# Fitting a nanobody to a UPF0235 protein

The surface this nanobody covers is a patch where a strand and parts of two helices present hydrophobic side chains, bordered by polar loops and both ends of the chain. It belongs to UPF0235 protein H0921_06575 from Gemmataceae, and the sequence used here may be just one domain of it. All structures and binding changes below come from computation, not measurement.

Target sequence: MTTLTVHNHPEGVVVEIWVQPRAKQNAFLGIHDGKWRIALTAPAQQGRANAALMAFLAEWLHLRRSQIVLLRGQTHRHKTLLLRDVTENQLRQHLRSLFSEGE

Starting nanobody: QVQLQESGGGLVQAGGSLRLSCTASGRTDDIVAMGWFRQAPGKDREFVAAIWWSTGDTDNAGSVKGRFTISRDNAKNTVYLQMNSLKPEDTAVYYCAAYVPRPGRPGVLRPYWGQGTQVTVSS

In silico complex, binder last:
Amino acid sequence: MTTLTVHNHPEGVVVEIWVQPRAKQNAFLGIHDGKWRIALTAPAQQGRANAALMAFLAEWLHLRRSQIVLLRGQTHRHKTLLLRDVTENQLRQHLRSLFSEGE
Amino acid sequence: QVQLQESGGGLVQAGGSLRLSCTASGRTDDIVAMGWFRQAPGKDREFVAAIWWSTGDTDNAGSVKGRFTISRDNAKNTVYLQMNSLKPEDTAVYYCAAYVPRPGRPGVLRPYWGQGTQVTVSS
């Protein structure tokens, strides 16, 4: 990752996310224009996309659902999330690990 | 399901440049990232660079930062590695990788590998 964009918060870090709904598969697509691009198979309906996003992030980042708080963007593709008890360095290490394991 | 063909390797003097290419075929719709690894004799395969397919976001290993540039041509399903200021330490077999999400495993990627292309940098 040449650019990891997160914002400090007293309880953790804040990330900006752009959601691509109705994708072929759930996936992290990299960072573009300061936003994490995340594809979700879920349709654009607000509750379903938000639930799918929370589930994806929890499993992908190894977080509890209670650590993931939607701050803004309940009805928009651009979402602002707080990740409680997470540091920027932990996120940087996680993102680098995506390519470190071959089969 | 995904086949990868590398090209562009060869012998070059230190300070020189090479450009590697890798073209994906087969079930390429599922590819979310492509990248390059290298393996020197007697060493483990190590990450060199990767590019996220739809966004163009890149990541480079520290050892090649500023010297190697990864890029892509989505229409051709091809990833490139421009290698400048080559050093004897860059001598290795370079492997192309294509990454596909694992079904049922959110965010976990499975790599497909090419057969590799030899890069030899003489001092």
């Amino acid at each position: 990752m040449t650019t990891l964009t997160v914002h400090n918060h007293p309880e953790g870090v804040v990330v900006e996310i752009w959601v691509q709904p109705r994708a072929k598969q759930n996936a992290f697509l990299g960072i573009h224009d300061g936003k994490w691009r995340i594809a979700l198979t879920a349709p654009a309906q607000q509750g379903r996309a938000n639930a799918a996003l929370m589930a994806f992030l929890a499993e992908w980042l190894h977080l509890r659902r209670s650590q993931i708080v939607l701050l803004r963007g309940q009805t928009h593709r651009h979402k602002t999330l707080l990740l409680r008890d997470v540091t920027e360095n932990q996120l940087r290490q996680h993102l680098r690990s995506l390519f470190s394991e071959g089969e | 399901q995904v086949q990868l063909q590398e090209s562009g390797g060869g012998l070059v003097q230190a300070g020189g440049s090479l450009r590697l290419s890798c073209t994906a075929s087969g079930r390429t719709d599922d590819i979310v990232a492509m990248g390059w690894f290298r393996q020197a004799p007697g060493k483990d395969r190590e990450f060199v660079a990767a590019i996220w397919w739809s966004t163009g976001d890149t990541d480079n290993a520290g050892s090649v930062k500023g010297r190697f540039t990864i890029s892509r041509d989505n229409a051709k399903n091809t990833v490139y590695l421009q290698m400048n200021s080559l050093k004897p330490e860059d001598t290795a077999v370079y492997y192309c990788a294509a990454y596909v999400p694992r079904p049922g495993r959110p965010g976990v990627l499975r790599p497909y590998w090419g057969q590799g292309t030899q890069v030899t940098v003489s001092s």

Residues are numbered sequentially along each chain, with no antibody numbering scheme. Each variant is built on the working design, meaning the best so far, and compared with it.

## 1. Trp52 to Leu

The binder's Trp52, in CDR2, lies against target residues Met1, Phe28, Leu29, Gly30, Leu98 and Phe99. Is changing it to Leu predicted to harm binding?

Yes, severely. The model finds no convincing way to dock the variant. Leucine is hydrophobic but much smaller, and probably cannot span strand and helix as tryptophan's double ring does.

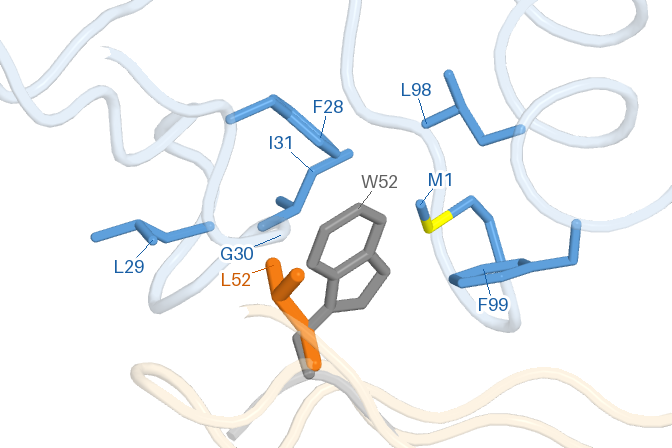
Trp52 to Leu, overlaid on the earlier pose near target Phe28, Leu29 and Phe99, with the old side chain gray, the new one orange and the target blue. Only one of the repeated predictions is pictured each time, with dashes for its possible hydrogen bonds; the text goes by what most predictions agree on, which may be fewer bonds.

## 2. Trp52 to Tyr

Tyrosine keeps an aromatic ring where Trp52 bridges the target's strand and helix. Is this variant predicted to bind worse than the working design?

Yes, far worse, and its placement is uncertain. Aromatic character alone seems insufficient, perhaps because a single ring covers less of the patch.

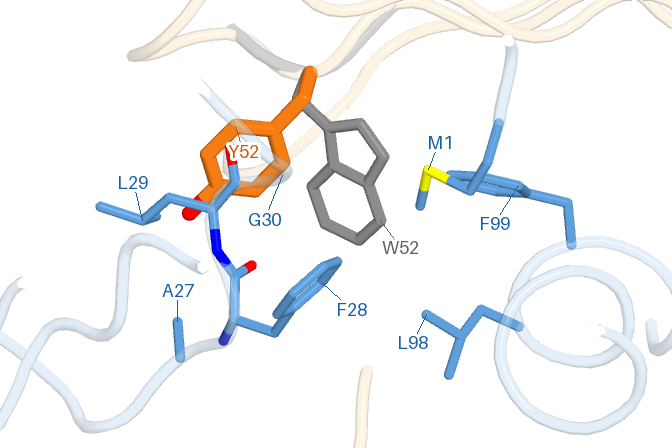
Trp52 to Tyr, overlaid on the earlier pose beside target Phe28, Leu29, Leu98 and Phe99.

## 3. Trp52 to Tyr and Leu109 to Phe

Leu109, in CDR3, just grazes target Leu98 and Phe99, both of which Trp52 also touches. What happens if Leu109 becomes Phe while Trp52 becomes Tyr?

Predicted binding gets much weaker, again without a reliable pose. The extra ring does not rescue Tyr52, though that says little about Phe109 on its own.

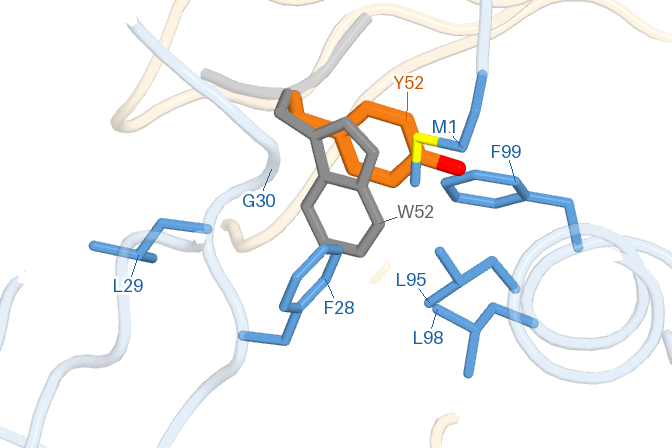
Trp52 to Tyr, overlaid on the earlier pose near target Leu95, Leu98 and Phe99.

## 4. Trp52 to Glu and Arg102 to His

Trp52 covers the hydrophobic patch, whereas Arg102 in CDR3 has no consistent contact with the target. Should a variant with Glu52 and His102 be a priority to make?

No, predicted binding falls sharply and no dependable complex emerges. The likely culprit is Glu52, since burying a charge against hydrocarbon is costly, but His102 is not tested separately.

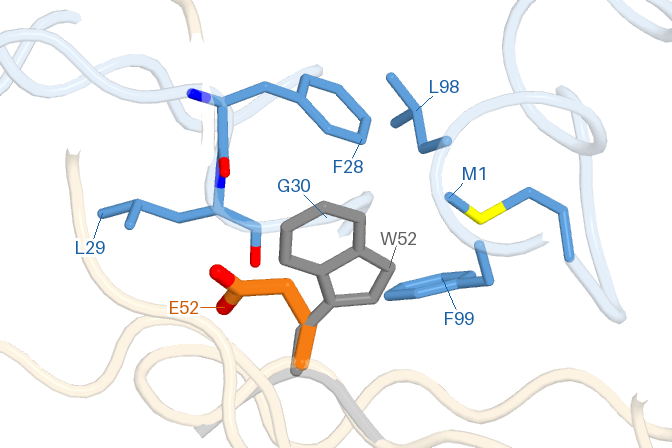
Trp52 to Glu, overlaid on the earlier pose among target Phe28, Leu29, Leu98 and Phe99.

## 5. Tyr99 to Arg and Gly107 to His

In CDR3, the binder's Tyr99 rests on the target's Phe99, and Gly107 brushes target Phe56, Trp60 and Leu98. Suppose we claim that Arg99 with His107 binds about as well as the working design. True or false?

False: predicted binding is far worse, with no trustworthy pose. A charge beside the target's phenylalanine or added bulk at glycine could each be responsible.

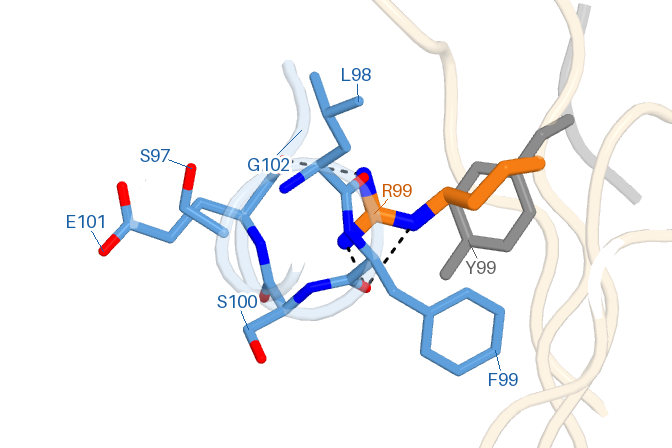
Tyr99 to Arg, beside target Leu98, Phe99 and Ser100.

## 6. Asp57 to Leu and Asp59 to Asn

These CDR2 aspartates hydrogen-bond to the target's backbone, Asp57 at Ile31 and Asp59 at Met1. Is replacing them with Leu and Asn, respectively, expected to hurt binding?

Yes, badly, and the model cannot settle on a pose. Leucine's side chain cannot hydrogen-bond, and asparagine changes the charge and bonding pattern at position 59. Either loss may matter.

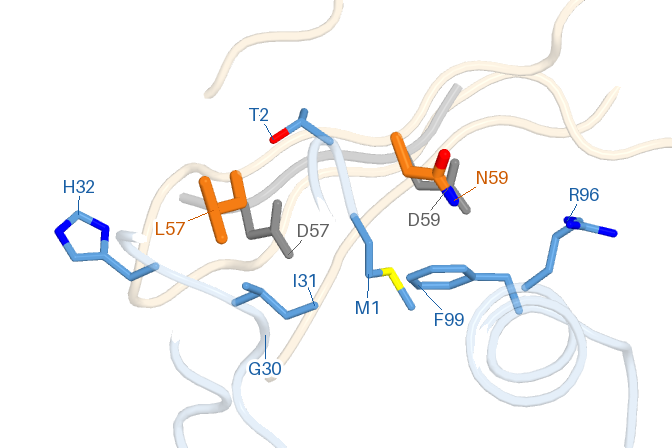
Asp57 to Leu and Asp59 to Asn, near target Met1, Thr2, Ile31 and Arg96.

## 7. Asp29 to Glu and Gly107 to Tyr

Asp29, in CDR1, has no regular partner on the target, while Gly107 only skims the area around target Trp60. Is the variant with Glu29 and Tyr107 predicted to be a worse binder?

Yes, it is worse. Glu29 still makes no steady contact. Tyr107 lies against target Phe56, Glu59 and Trp60 and hydrogen-bonds to Glu59, but the nanobody shifts and its Pro106 loses touch with Glu59. The ring may gain its contacts by displacing the loop.

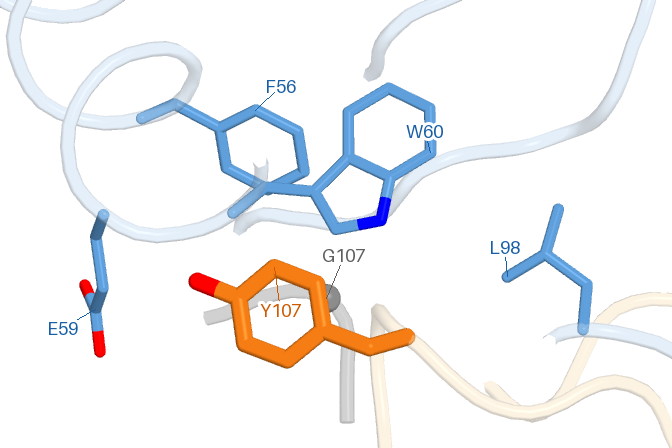
Gly107 to Tyr, with target Phe56, Glu59, Trp60 and Leu98.

## 8. Tyr99 to Phe and Gly107 to Ala

What happens with two small changes, Tyr99 to Phe against the target's Phe99 and Gly107 to Ala at the edge of its Phe56 and Trp60?

Binding is predicted to weaken. The new phenylalanine keeps the old contact and Ala107 meets both target rings, but Pro106 pulls away from Phe56 and Glu59. Even a methyl group may crowd this turn, although the missing tyrosine hydroxyl could equally explain the drop.

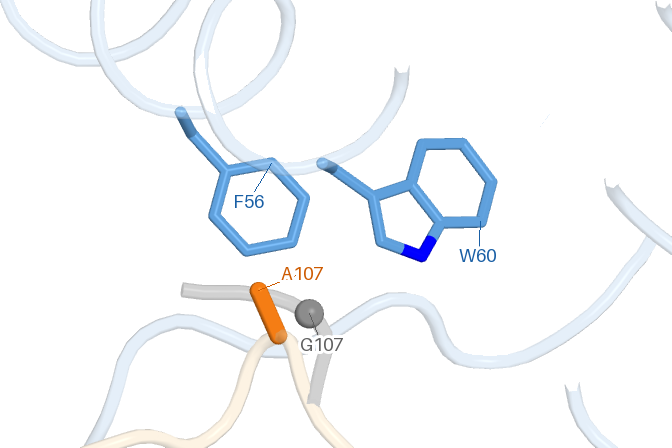
Gly107 to Ala, next to target Phe56 and Trp60.

## 9. Trp52 to Val

Valine puts a short, branched side chain where Trp52 reaches from target Phe28 across to Phe99. Does this variant deserve priority?

No, predicted binding drops steeply and no credible pose is found. With Leu, Tyr and Glu faring similarly, the site appears to need tryptophan's broad, flat surface.

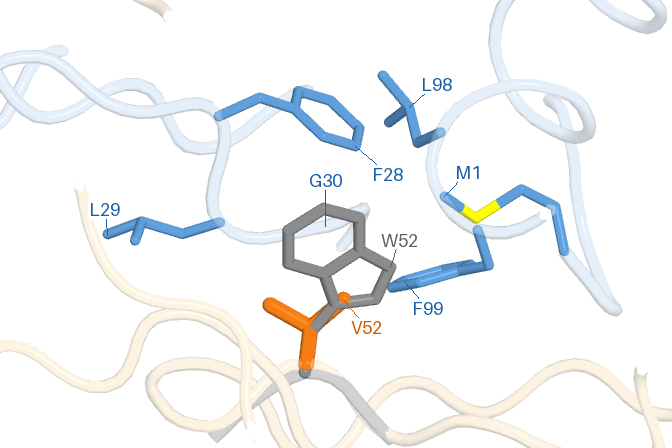
Trp52 to Val, overlaid on the earlier pose near target Phe28, Leu29, Leu98 and Phe99.

## 10. Pro106 to Asp

Pro106, in CDR3, sits against target Phe56 and Glu59. True or false: changing it to Asp leaves binding about equal?

False, as the variant is predicted to bind better. Asp106 keeps both contacts, hydrogen-bonds to target Asn26, and bonds to Glu59 through its backbone, which unlike proline's has an NH to donate. These bonds plausibly outweigh the repulsion between two nearby acids. Elsewhere, the binder's Asp30 forms a salt bridge with target Lys24. The working design now carries Asp106.

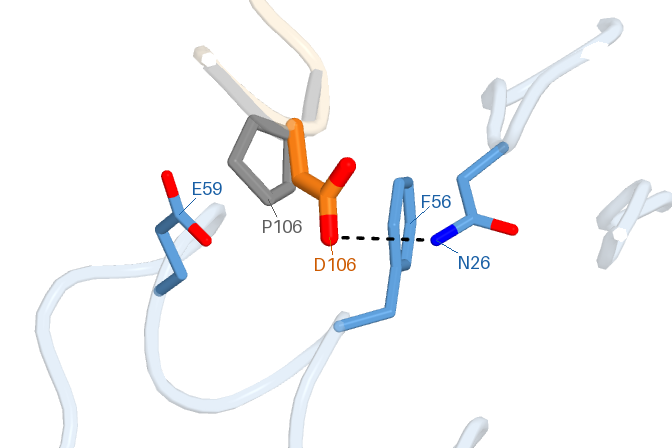
Pro106 to Asp, with target Asn26, Phe56 and Glu59.

## 11. Asp30 to Trp and Arg102 to Lys

Asp30, in CDR1, pairs with target Lys24, and Arg102 lightly touches target Gly102 and Glu103. Is switching to Trp30 and Lys102 predicted to damage binding?

No, it is about neutral. Trp30 trades the salt bridge for packing on Lys24 and Gln25, while Lys102 finds no steady partner. The salt bridge therefore looks replaceable. Neither substitution is carried forward.

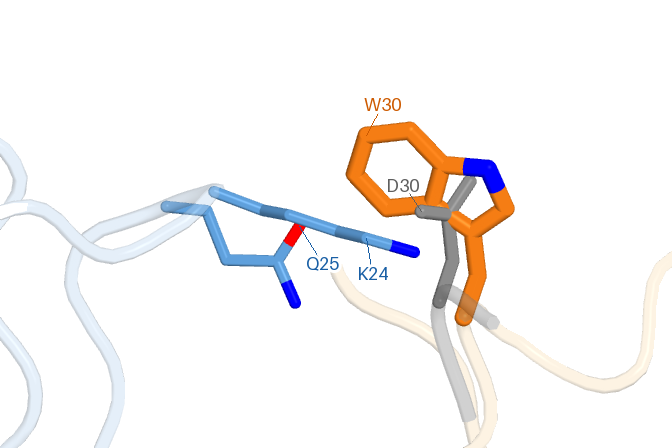
Asp30 to Trp, beside target Lys24 and Gln25.

## 12. Pro101 to Asp

Another CDR3 proline, Pro101, leans on target Gln25. Is the Asp101 variant expected to bind worse than the working design?

Yes, much worse, and it has no well-defined pose. One lost contact hardly explains that. This proline may hold the loop in shape, or the site may not tolerate a charge.

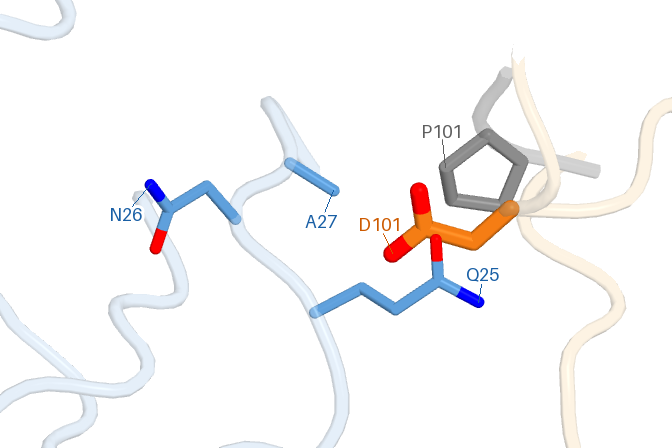
Pro101 to Asp, overlaid on the earlier pose near target Gln25, Asn26 and Ala27.

## 13. Asp57 to Ser and Val108 to Arg

Asp57 now hydrogen-bonds to target Thr2 as well as the Ile31 backbone, while Val108 in CDR3 has no steady contact. What happens with Ser57 and Arg108?

Predicted binding improves. Ser57 keeps the bond to Ile31, and neighboring Thr55 gains contact with target Gly30 and Ile31, though Asp106 loses Asn26 and Phe56. Arg108 only grazes target His62. A smaller polar residue may let CDR2 sit closer to the strand, but the credit cannot be divided. Both substitutions join the working design.

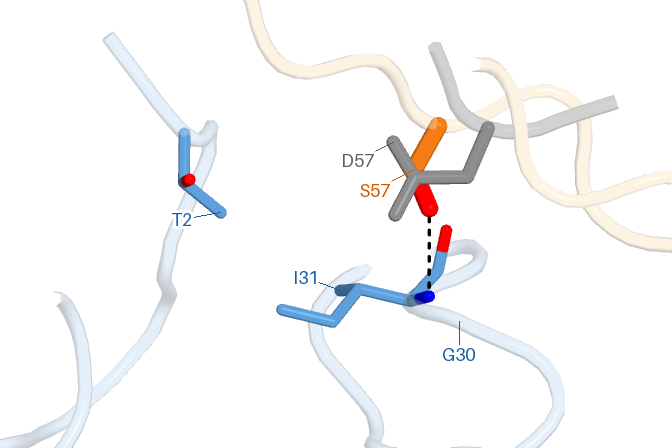
Asp57 to Ser, with target Thr2, Gly30 and Ile31.

## 14. Tyr99 to Thr

In the working design, the binder's Tyr99 both rests on target Phe99 and hydrogen-bonds to its backbone. Should we prioritize a change to Thr?

No, predicted binding falls a long way. Thr99 still touches the phenylalanine, but the hydrogen bond goes, as do the contacts of binder Phe47 with target Phe99 and binder Val32 with target Leu29. Threonine is probably too short to put its hydroxyl in the same place or support the surrounding packing.

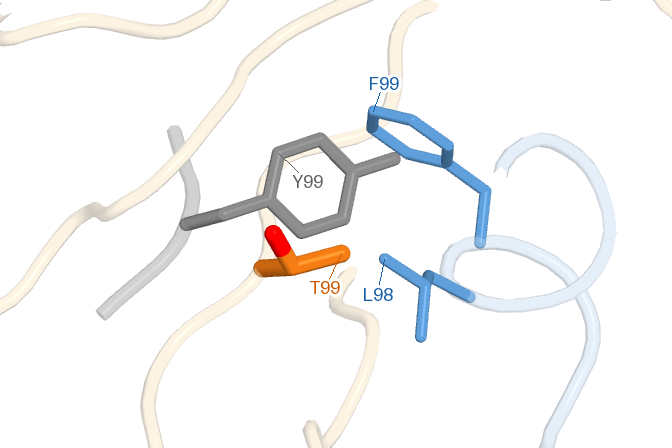
Tyr99 to Thr, near target Leu98 and Phe99.

## 15. Tyr99 to Met and Arg105 to Lys

Tyr99 holds target Phe99 through packing and a hydrogen bond, and Arg105 in CDR3 lies against target Asn26. The claim is that Met99 with Lys105 binds about equally well. Does it hold?

No, the variant is predicted to bind worse. Met99 keeps the packing without the bond. Lys105 leaves Asn26 and barely reaches target Glu59, while Asp106 regains Asn26. Either substitution could contribute, but every replacement of Tyr99 so far is consistent with a need for both ring and hydroxyl.

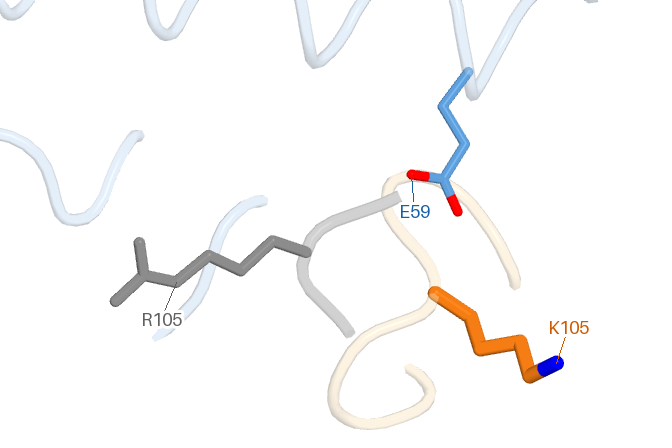
Arg105 to Lys near target Glu59, with the old binder overlaid on the new pose.

## 16. Asp29 to Glu

Asp29 now makes glancing contact with target Lys24. Is lengthening it to Glu predicted to impair binding?

No, it makes little difference, and the working design keeps Asp29. Glu29 touches Lys24 just as lightly. This hints that Tyr107 causes the drop in variant 7, although the rest of the binder differs there.

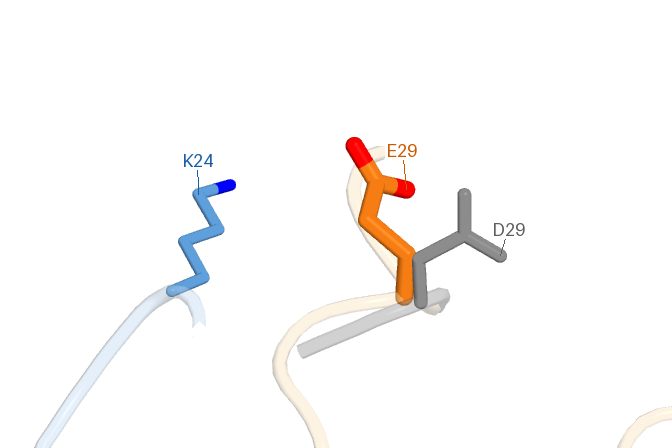
Asp29 to Glu, beside target Lys24.

## 17. Ser54 to Ile and Asp106 to Glu

Ser54, in CDR2, skims target Leu29, and Asp106 sits against the like-charged Glu59. Is the variant with Ile54 and Glu106 predicted to bind worse?

No, it is better, and both substitutions are kept. Glu106 hydrogen-bonds to target Asn26, lies against Phe56 and Glu59, and bonds to Glu59 through its backbone. Ile54 touches target Leu29 and Arg37 only lightly. Nearby, the backbone of binder Gly107 gains a bond to target Trp60. The longer acid may reach Asn26 while keeping its charge clear of Glu59, though Ile54 may also contribute.

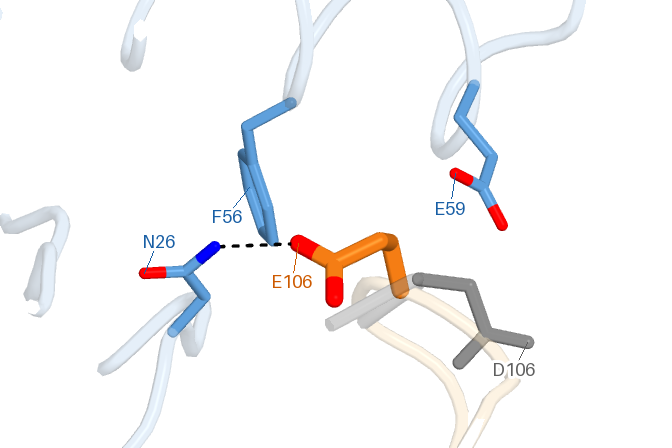
Asp106 to Glu, with target Asn26, Phe56 and Glu59.

## What this target wants

Variant 17 is the best design overall. It carries Ile54, Ser57, Glu106 and Arg108, has a confidently modelled interface, and is predicted to bind far better than the starting nanobody.

Final sequence: QVQLQESGGGLVQAGGSLRLSCTASGRTDDIVAMGWFRQAPGKDREFVAAIWWITGSTDNAGSVKGRFTISRDNAKNTVYLQMNSLKPEDTAVYYCAAYVPRPGREGRLRPYWGQGTQVTVSS

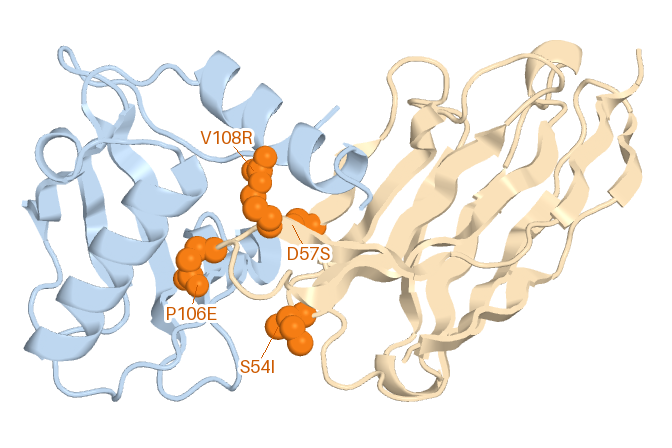
The final complex, with the target pale blue, the binder pale orange and the side chains that differ from the start as orange spheres.

The predictions favor a hydrophobic center built around the target's Phe99. The binder's Trp52 links that residue to the strand at Phe28 through Gly30, and its Tyr99 supplies a ring and a hydrogen bond. Binder Ala33, Phe37, Phe47, Ala50 and Leu109 complete the packing.

Around that center, they favor polar side chains that reach specific partners. Thr55 and Ser57 bond to the backbone of the target's strand, and Glu106 bonds to its Asn26. In the final model, binder Asp59 and Arg108 form salt bridges with target Arg96 and Glu101, respectively, though neither bridge is tested alone. Binder positions 29, 30 and 102 look more forgiving.

The predictions argue against replacing Trp52 or Tyr99, putting Asp in place of Pro101, or combining Leu57 with Asn59. Gly107 is probably best left alone too: every variant that enlarges it is predicted to bind worse, even when it adds contacts, although each also carries a second substitution.